A site made largely of β-strands poses a double problem for a binder: it must line up with exposed backbone groups to form hydrogen bonds, and it must also suit the greasy and charged side chains interspersed along those strands. Here the site belonged to a sulphur oxidation protein SoxZ domain-containing protein from unclassified Nitrospirota, possibly a single domain of it. All structures and binding outcomes below were computed, and none came from an assay.

The target sequence: MAQVTAPTIILKSGYKKGNNVEVRVKVKYNSTTGLKFVDGKFLPADKPADYISKVEIFYGKELVSQFDLTAATSPNPLFRFRLTLDRAEPIKAVVTNNGGQKAETAQAVSF

The starting design, an 81-residue minibinder: GKEKKKELIKKANEALEKLGLLEYRVIYFEDEDDNGTSSPVYEAGDFNPNERKLTYLAFDLDEISEEELRAIIKARFGIDL

This is the structural model for those sequences.
Amino acid sequence: MAQVTAPTIILKSGYKKGNNVEVRVKVKYNSTTGLKFVDGKFLPADKPADYISKVEIFYGKELVSQFDLTAATSPNPLFRFRLTLDRAEPIKAVVTNNGGQKAETAQAVSF
Amino acid sequence: GKEKKKELIKKANEALEKLGLLEYRVIYFEDEDDNGTSSPVYEAGDFNPNERKLTYLAFDLDEISEEELRAIIKARFGIDL
Repeated sequence: MAQVTAPTIILKSGYKKGNNVEVRVKVKYNSTTGLKFVDGKFLPADKPADYISKVEIFYGKELVSQFDLTAATSPNPLFRFRLTLDRAEPIKAVVTNNGGQKAETAQAVSF
Repeated sequence: GKEKKKELIKKANEALEKLGLLEYRVIYFEDEDDNGTSSPVYEAGDFNPNERKLTYLAFDLDEISEEELRAIIKARFGIDL
């Protein structure tokens, strides 16, 4: 299993209260599909599937969205979304791999 | 190919709307050119806290066959593509 590390939240400075802003969450994870491609077919590989299976986005205490992922997830995924910053509470991203290991990071929001 | 998988995802999202499963969306990454460097990006919609929370089922279309995509959509939502 690759080790799950804290994701990176990218949020540009200069936002004001009530702005709808772009947020990016970058996850560094050297994933494997658990498959190999042979003669036009996907067959089981020697290594088992190892991937980020879920990314949860919180704004303050509230889960505002999540990404459900499968073994068909690229390594080092980047998630981009928009969020209306209407309160001074942190944005938190929690990543979970398919083995149940978790890591998180939070980004403060202030006006 | 890849275009067929995109068409299947479009049909999946249309089916989700028809079935009233409005909290779900199926997405896939698009390459993003950033000063001549491609980055894999899973683009989601607006996370407006006053609207319904969305759960995104996300795929890398280069890592999944059409057969697997259909199977996952069927298993997750009961939708036959």

At the start, binder Y42 and A44 paired their backbones with the target strand carrying L78 and R80, while binder Y56 and A58 paired with the strand carrying Q66 and D68. Binder E32 and E43 formed salt bridges with target R80, and binder R76 formed one with target D68. Each round edited the running best, and edits always refer to the binder.

## Round 1: Y42L and E63F

The predicted effect of Y42L with E63F was favorable. Binder Y42, in strand 3, had hydrogen-bonded to the backbone of target L78 and R80 and rested against F79, whereas leucine made no lasting contact. The binder's F29 and P40 picked up target L69 and F79, respectively. In a binder loop, F63 kept glutamate's contact with target A72 and added S74, although binder D60 lost its backbone bond to A72. A ring lying against these small residues may have offset the losses, but neither edit was tested alone. Both were carried forward.

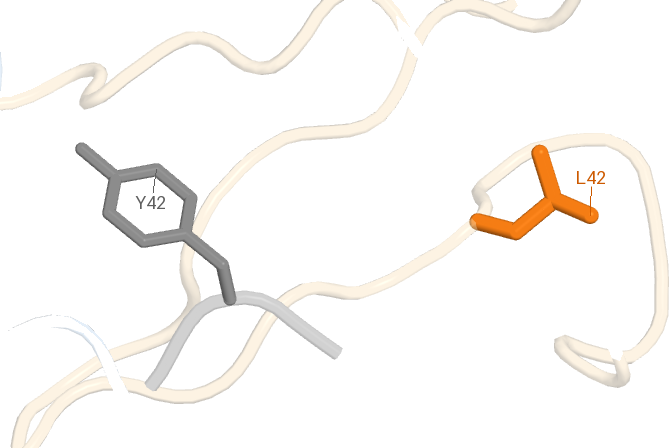
Y42L, with the old binder laid onto the new pose and no target residue near enough to draw; close-ups show old side chains in gray, new ones in orange and target residues in blue. Dashes in these pictures mark polar contacts in a single prediction; the text counts only contacts that most of the models share.

## Round 2: F29I and G36A

F29I with G36A probably impaired binding severely. Binder F29 had reached from its loop to target L69, P77 and F79, a hydrophobic patch well suited to a flat ring, while binder G36 only grazed target N76. The variant could not be placed reliably. Isoleucine may have covered the patch poorly, or alanine may have strained a loop that needed glycine's flexibility. Both edits were dropped.

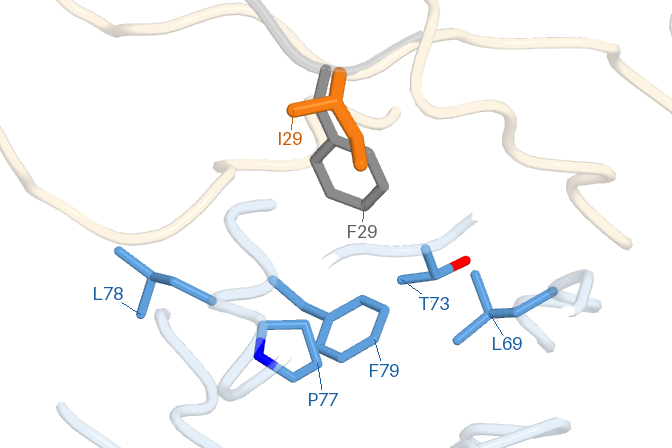
F29I beside target L69, P77 and F79.

## Round 3: P40L and A71E

The predicted affinity of the P40L, A71E variant came out far behind the running best. Binder P40, in strand 3, had leaned on target F79, and A71, in helix 2, had no consistent contact. No trustworthy complex emerged. Proline's rigidity may have helped position the strand, though the new charge on the helix could also have mattered. Neither edit was kept.

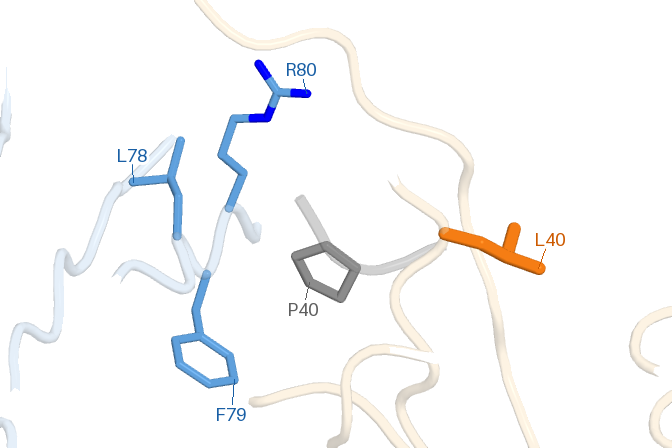
P40L near target L78, F79 and R80, with the variant laid onto the earlier pose.

## Round 4: N50M and R52I

The N50M, R52I variant was modelled as a much weaker binder than the running best. In the same binder loop, N50 had touched target L83 and R52 had brushed V64. Hydrophobic replacements might seem to suit such neighbors, yet the binding mode became uncertain. The loop perhaps needed polar groups facing water, and both edits were discarded.

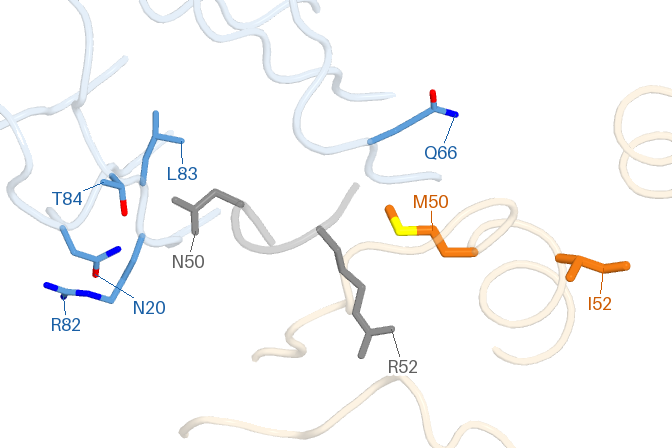
N50M and R52I near target R82, L83 and T84, with the variant laid onto the earlier pose.

## Round 5: K53S and R76P

With K53S and R76P, affinity was expected to fall sharply. Binder K53 had lain against target L63, and binder R76 had paired with target D68. Serine shortened the former, while proline removed the latter's charge and put a helix breaker into helix 2. Either could explain why no dependable arrangement was found. The running best stayed.

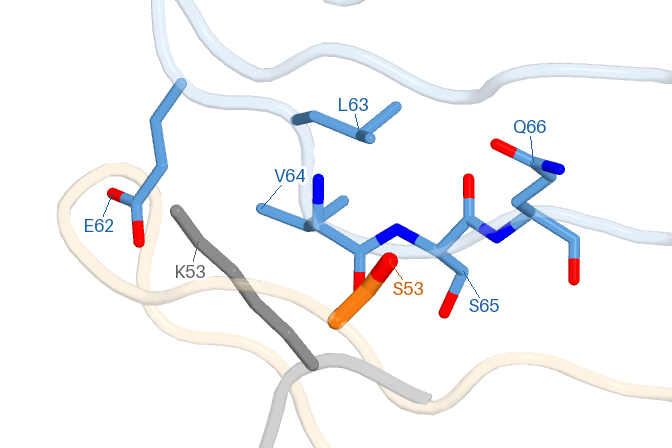
K53S near target L63 and V64, with the variant laid onto the earlier pose.

## Round 6: F29I and L54V

The F29I, L54V mutant looked like a step backward in the predictions. In binder strand 4, V54 preserved leucine's backbone hydrogen bonding with target Q66. Binder I29, however, left target L69, P77 and F79 and merely skimmed T73 and S74. Uncovering that patch was a plausible cost, although valine's share was unknown. Both edits were set aside.

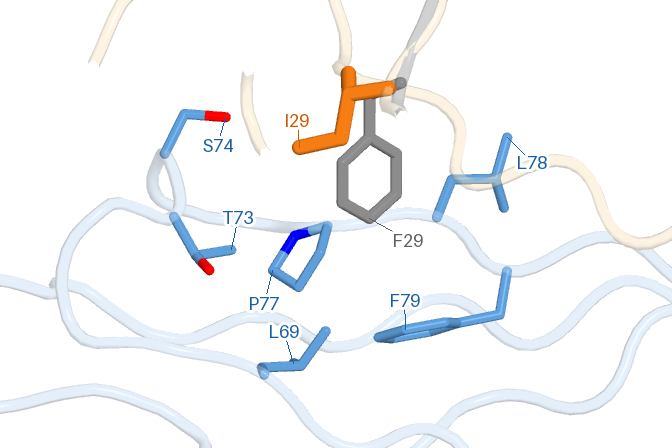
F29I with target L69, T73, S74, P77 and F79.

## Round 7: K53E and A58S

The computed effect of K53E with A58S was strongly unfavorable. The loop residue K53, which had touched target L63, reversed its charge. Binder A58, backbone-paired with target D68, gained a hydroxyl that may have competed for the strand's hydrogen bonds. Without a reliable model of the complex, the causes could not be separated. Neither edit was retained.

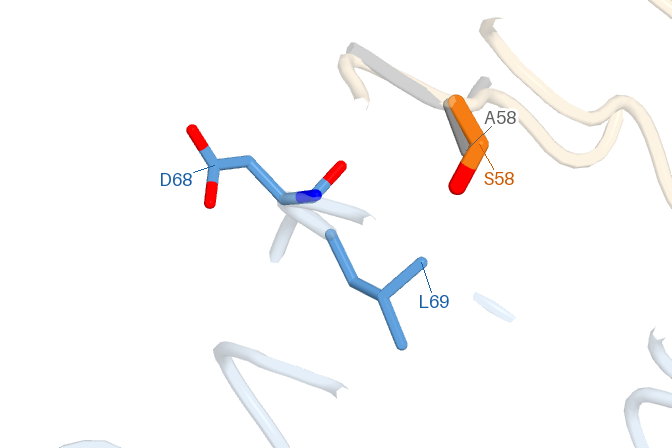
A58S beside target D68 and L69, with the variant laid onto the earlier pose.

## Round 8: N50M and F59T

N50M with F59T probably weakened binding greatly. Binder N50 had contacted target L83, and F59, in strand 4, had rested on target T70. Threonine suits strands but offers much less packing surface than phenylalanine. The variant found no convincing placement, as had happened with N50M in round 4, so methionine was also a suspect. The pair was dropped.

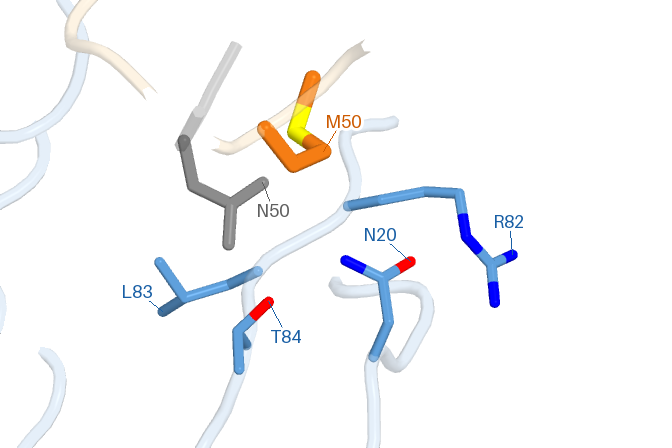
N50M near target R82, L83 and T84.

## Round 9: F29Y and L54V

Predicted affinity for the F29Y, L54V variant fell far short of the running best. Binder F29 had covered target L69, P77 and F79, and L54 had bonded to the backbone of Q66, but the variant's position was unresolved. It differed from the milder loser of round 6 only in having tyrosine instead of isoleucine at position 29. The ring's hydroxyl may have been hard to accommodate there. Neither edit survived.

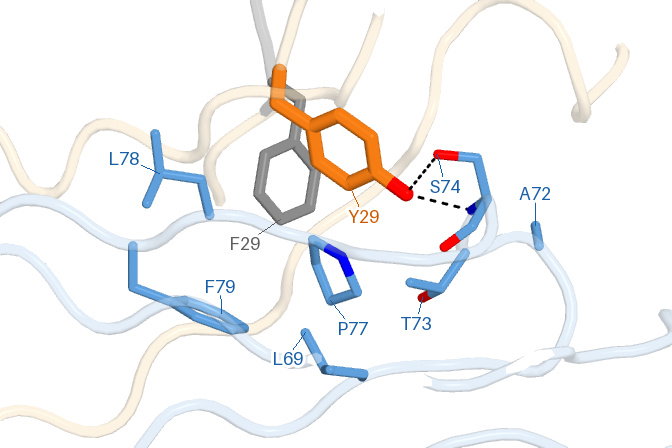
F29Y among target L69, T73, P77 and F79.

## Round 10: F29S and L42Y

The F29S, L42Y variant was predicted to be a much stronger binder than the running best. The binder shifted, and S29 made no sustained contact. The restored Y42 took over target L69, P77 and F79 and regained backbone bonds to L78 and R80. Binder P40 moved from target F79 to N76 and P77, and binder D34 formed a salt bridge with target K26.

The patch apparently needed covering, but not necessarily from position 29. A small serine may have left room for tyrosine, which supplied both packing and strand pairing. Both edits were carried forward.

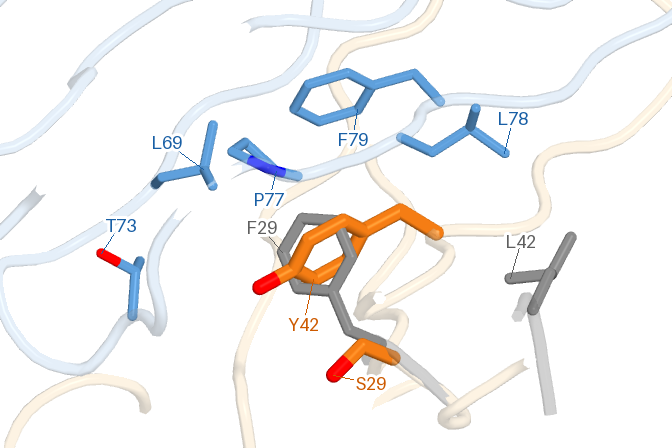
L42Y and F29S near target L69, P77 and F79, with the old binder laid onto the new pose.

## Round 11: F47Y and D60Y

Given F47Y and D60Y, affinity was expected to decrease. The binder loop residue F47 had nestled among target I57, V64, S65, F67 and F81 and bonded to the backbone of R82. Tyrosine held none of these, perhaps because its hydroxyl suited the mostly greasy surroundings poorly. Binder Y60 touched target T73 and S74 but lacked aspartate's hydrogen bonds to A72 and S74. Despite some new contacts elsewhere, the binder's E32 and D34 lost their salt bridges to target R80 and K26. Both edits were dropped.

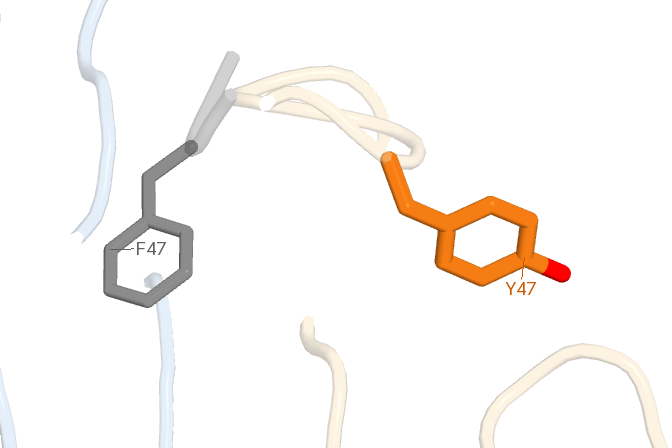
F47Y, with the old binder laid onto the new pose and no target residue near enough to draw.

## Round 12: A58Y and S65M

By prediction, the A58Y, S65M mutant was a long step backward. Binder A58 had paired with the backbone of target D68, while binder S65, in a loop, had no stable contact. The complex could not be modelled with confidence. A bulky ring may have crowded the paired strands, though methionine was not cleared of blame. The running best was unchanged.

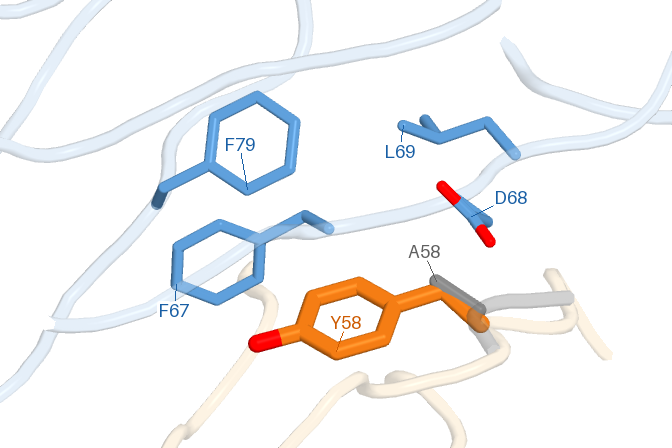
A58Y beside target F67, D68, L69 and F79.

## Round 13: L57A and D60K

The modelled effect of L57A with D60K was highly unfavorable. Binder L57, in strand 4, had pressed against target D68, which alanine scarcely reached. Binder K60 kept the backbone bond to target A72 but lost the hydrogen bonds to S74, plausibly because lysine cannot accept them as aspartate's side chain does. Binder Y42 and F63 found new contacts along that target loop, but the E32 and D34 salt bridges disappeared. Neither edit was kept.

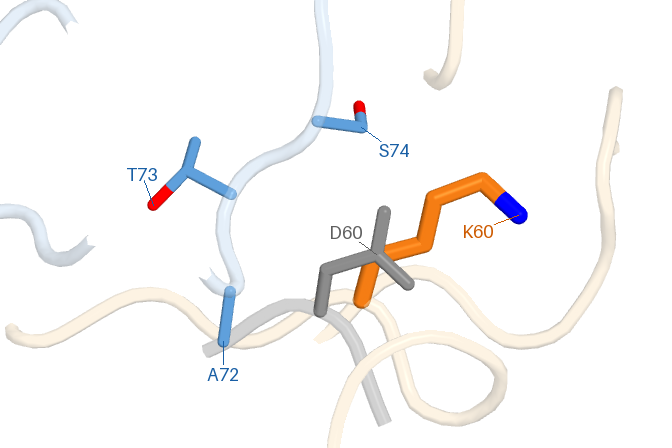
D60K beside target A72, T73 and S74.

## Round 14: L54K and F59K

L54K with F59K probably did great harm to binding. Binder L54 had made backbone bonds with target S65 and Q66, and binder F59 had lain on target T70. Replacing these hydrophobic side chains with charged ones may have destabilized strand 4, and no credible binding mode remained. Both edits were discarded.

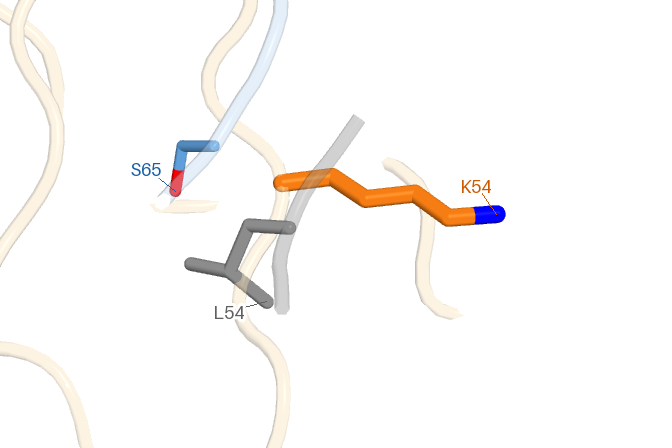
L54K beside target S65, with the variant laid onto the earlier pose.

## Round 15: E43D and L54M

The computed affinity of the E43D, L54M variant came out ahead of the running best. In binder strand 3, the shorter D43 preserved the packing and salt bridge with target R80. Binder M54 paired its backbone with target V64 and Q66, where leucine had bonded to S65 and Q66. Nearby, binder P49 gained contact with target R82, and binder N50 hydrogen-bonded to the backbone of T84. Flexible methionine may have let this end of the interface settle, but aspartate could share the credit. Both edits were carried forward.

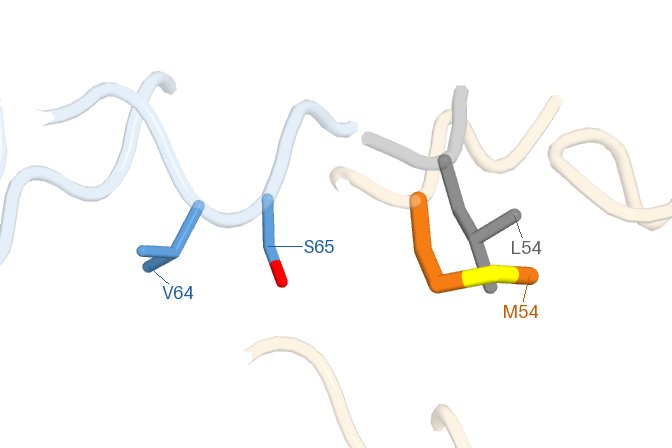
L54M beside target V64 and S65.

## Round 16: N50G and D60Q

The N50G, D60Q variant was predicted to bind far more weakly than the running best. Glycine gave up binder N50's packing and hydrogen bond with target T84. Binder Q60 retained the backbone bond to target A72 but lost T73 and S74, suggesting that this loop suited a short, charged acceptor better than a longer amide. The E32 and D34 salt bridges vanished too. Neither edit was retained.

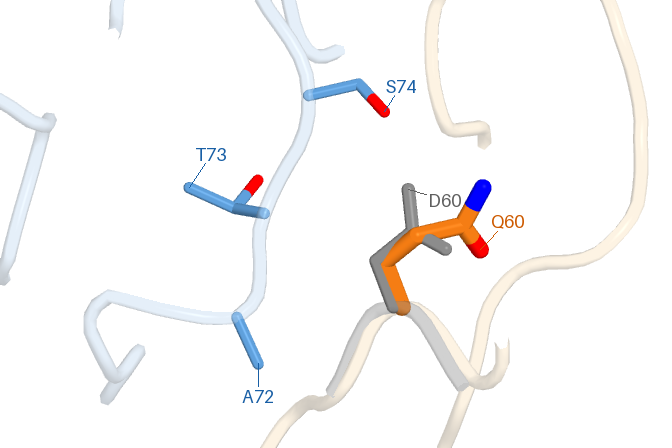
D60Q beside target A72, T73 and S74.

## Round 17: Y42P and M54I

With Y42P and M54I, a steep drop in affinity was expected. Binder P42 still contacted target F79 and R80 but lost L69, P77 and the backbone bond to L78, consistent with proline lacking both a large side chain and a backbone NH. Binder I54 kept its pairing with target Q66 but lost V64, and the E32 and D34 salt bridges were again absent. Both edits were dropped.

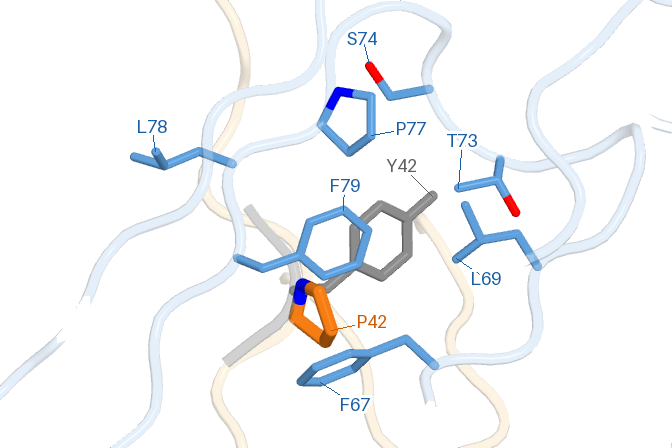
Y42P near target L69, P77, L78 and F79.

## What the predictions favor

The best design overall came from round 15 and differed from the start by F29S, E43D, L54M and E63F. It was predicted to bind far better than the start, with a confidently modelled interface.

The final sequence: GKEKKKELIKKANEALEKLGLLEYRVIYSEDEDDNGTSSPVYDAGDFNPNERKMTYLAFDLDFISEEELRAIIKARFGIDL

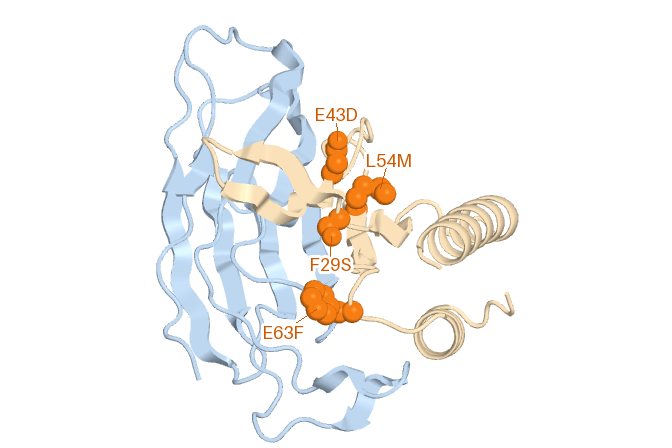
The final complex, with the target pale blue, the binder pale orange and side chains that differ from the start as orange spheres.

The predictions favored backbone pairing along both target strands: binder positions 40, 42 and 44 with target L78 and R80, and positions 54, 56 and 58 with target V64, Q66 and D68. They favored tyrosine at binder position 42 over target L69, P77 and F79, together with a small residue at 29. Position 54 did best with flexible, hydrophobic methionine, 58 with small alanine, and 63 with phenylalanine against the target loop around A72.

Around that core, the models favored binder D60 bonding to target S74 and binder N50 bonding to T84. Acidic residues at binder positions 32 and 43 met target R80, another at 34 met K26, and binder R76 met D68.

Because edits came in pairs, the cautions are tentative. The predictions argued against proline at binder positions 42 and 76, lysine or β-branched residues at 54, bulk or a hydroxyl at 58, a hydroxyl on the ring of F47, and replacing P40, N50, K53, L57, F59 or D60.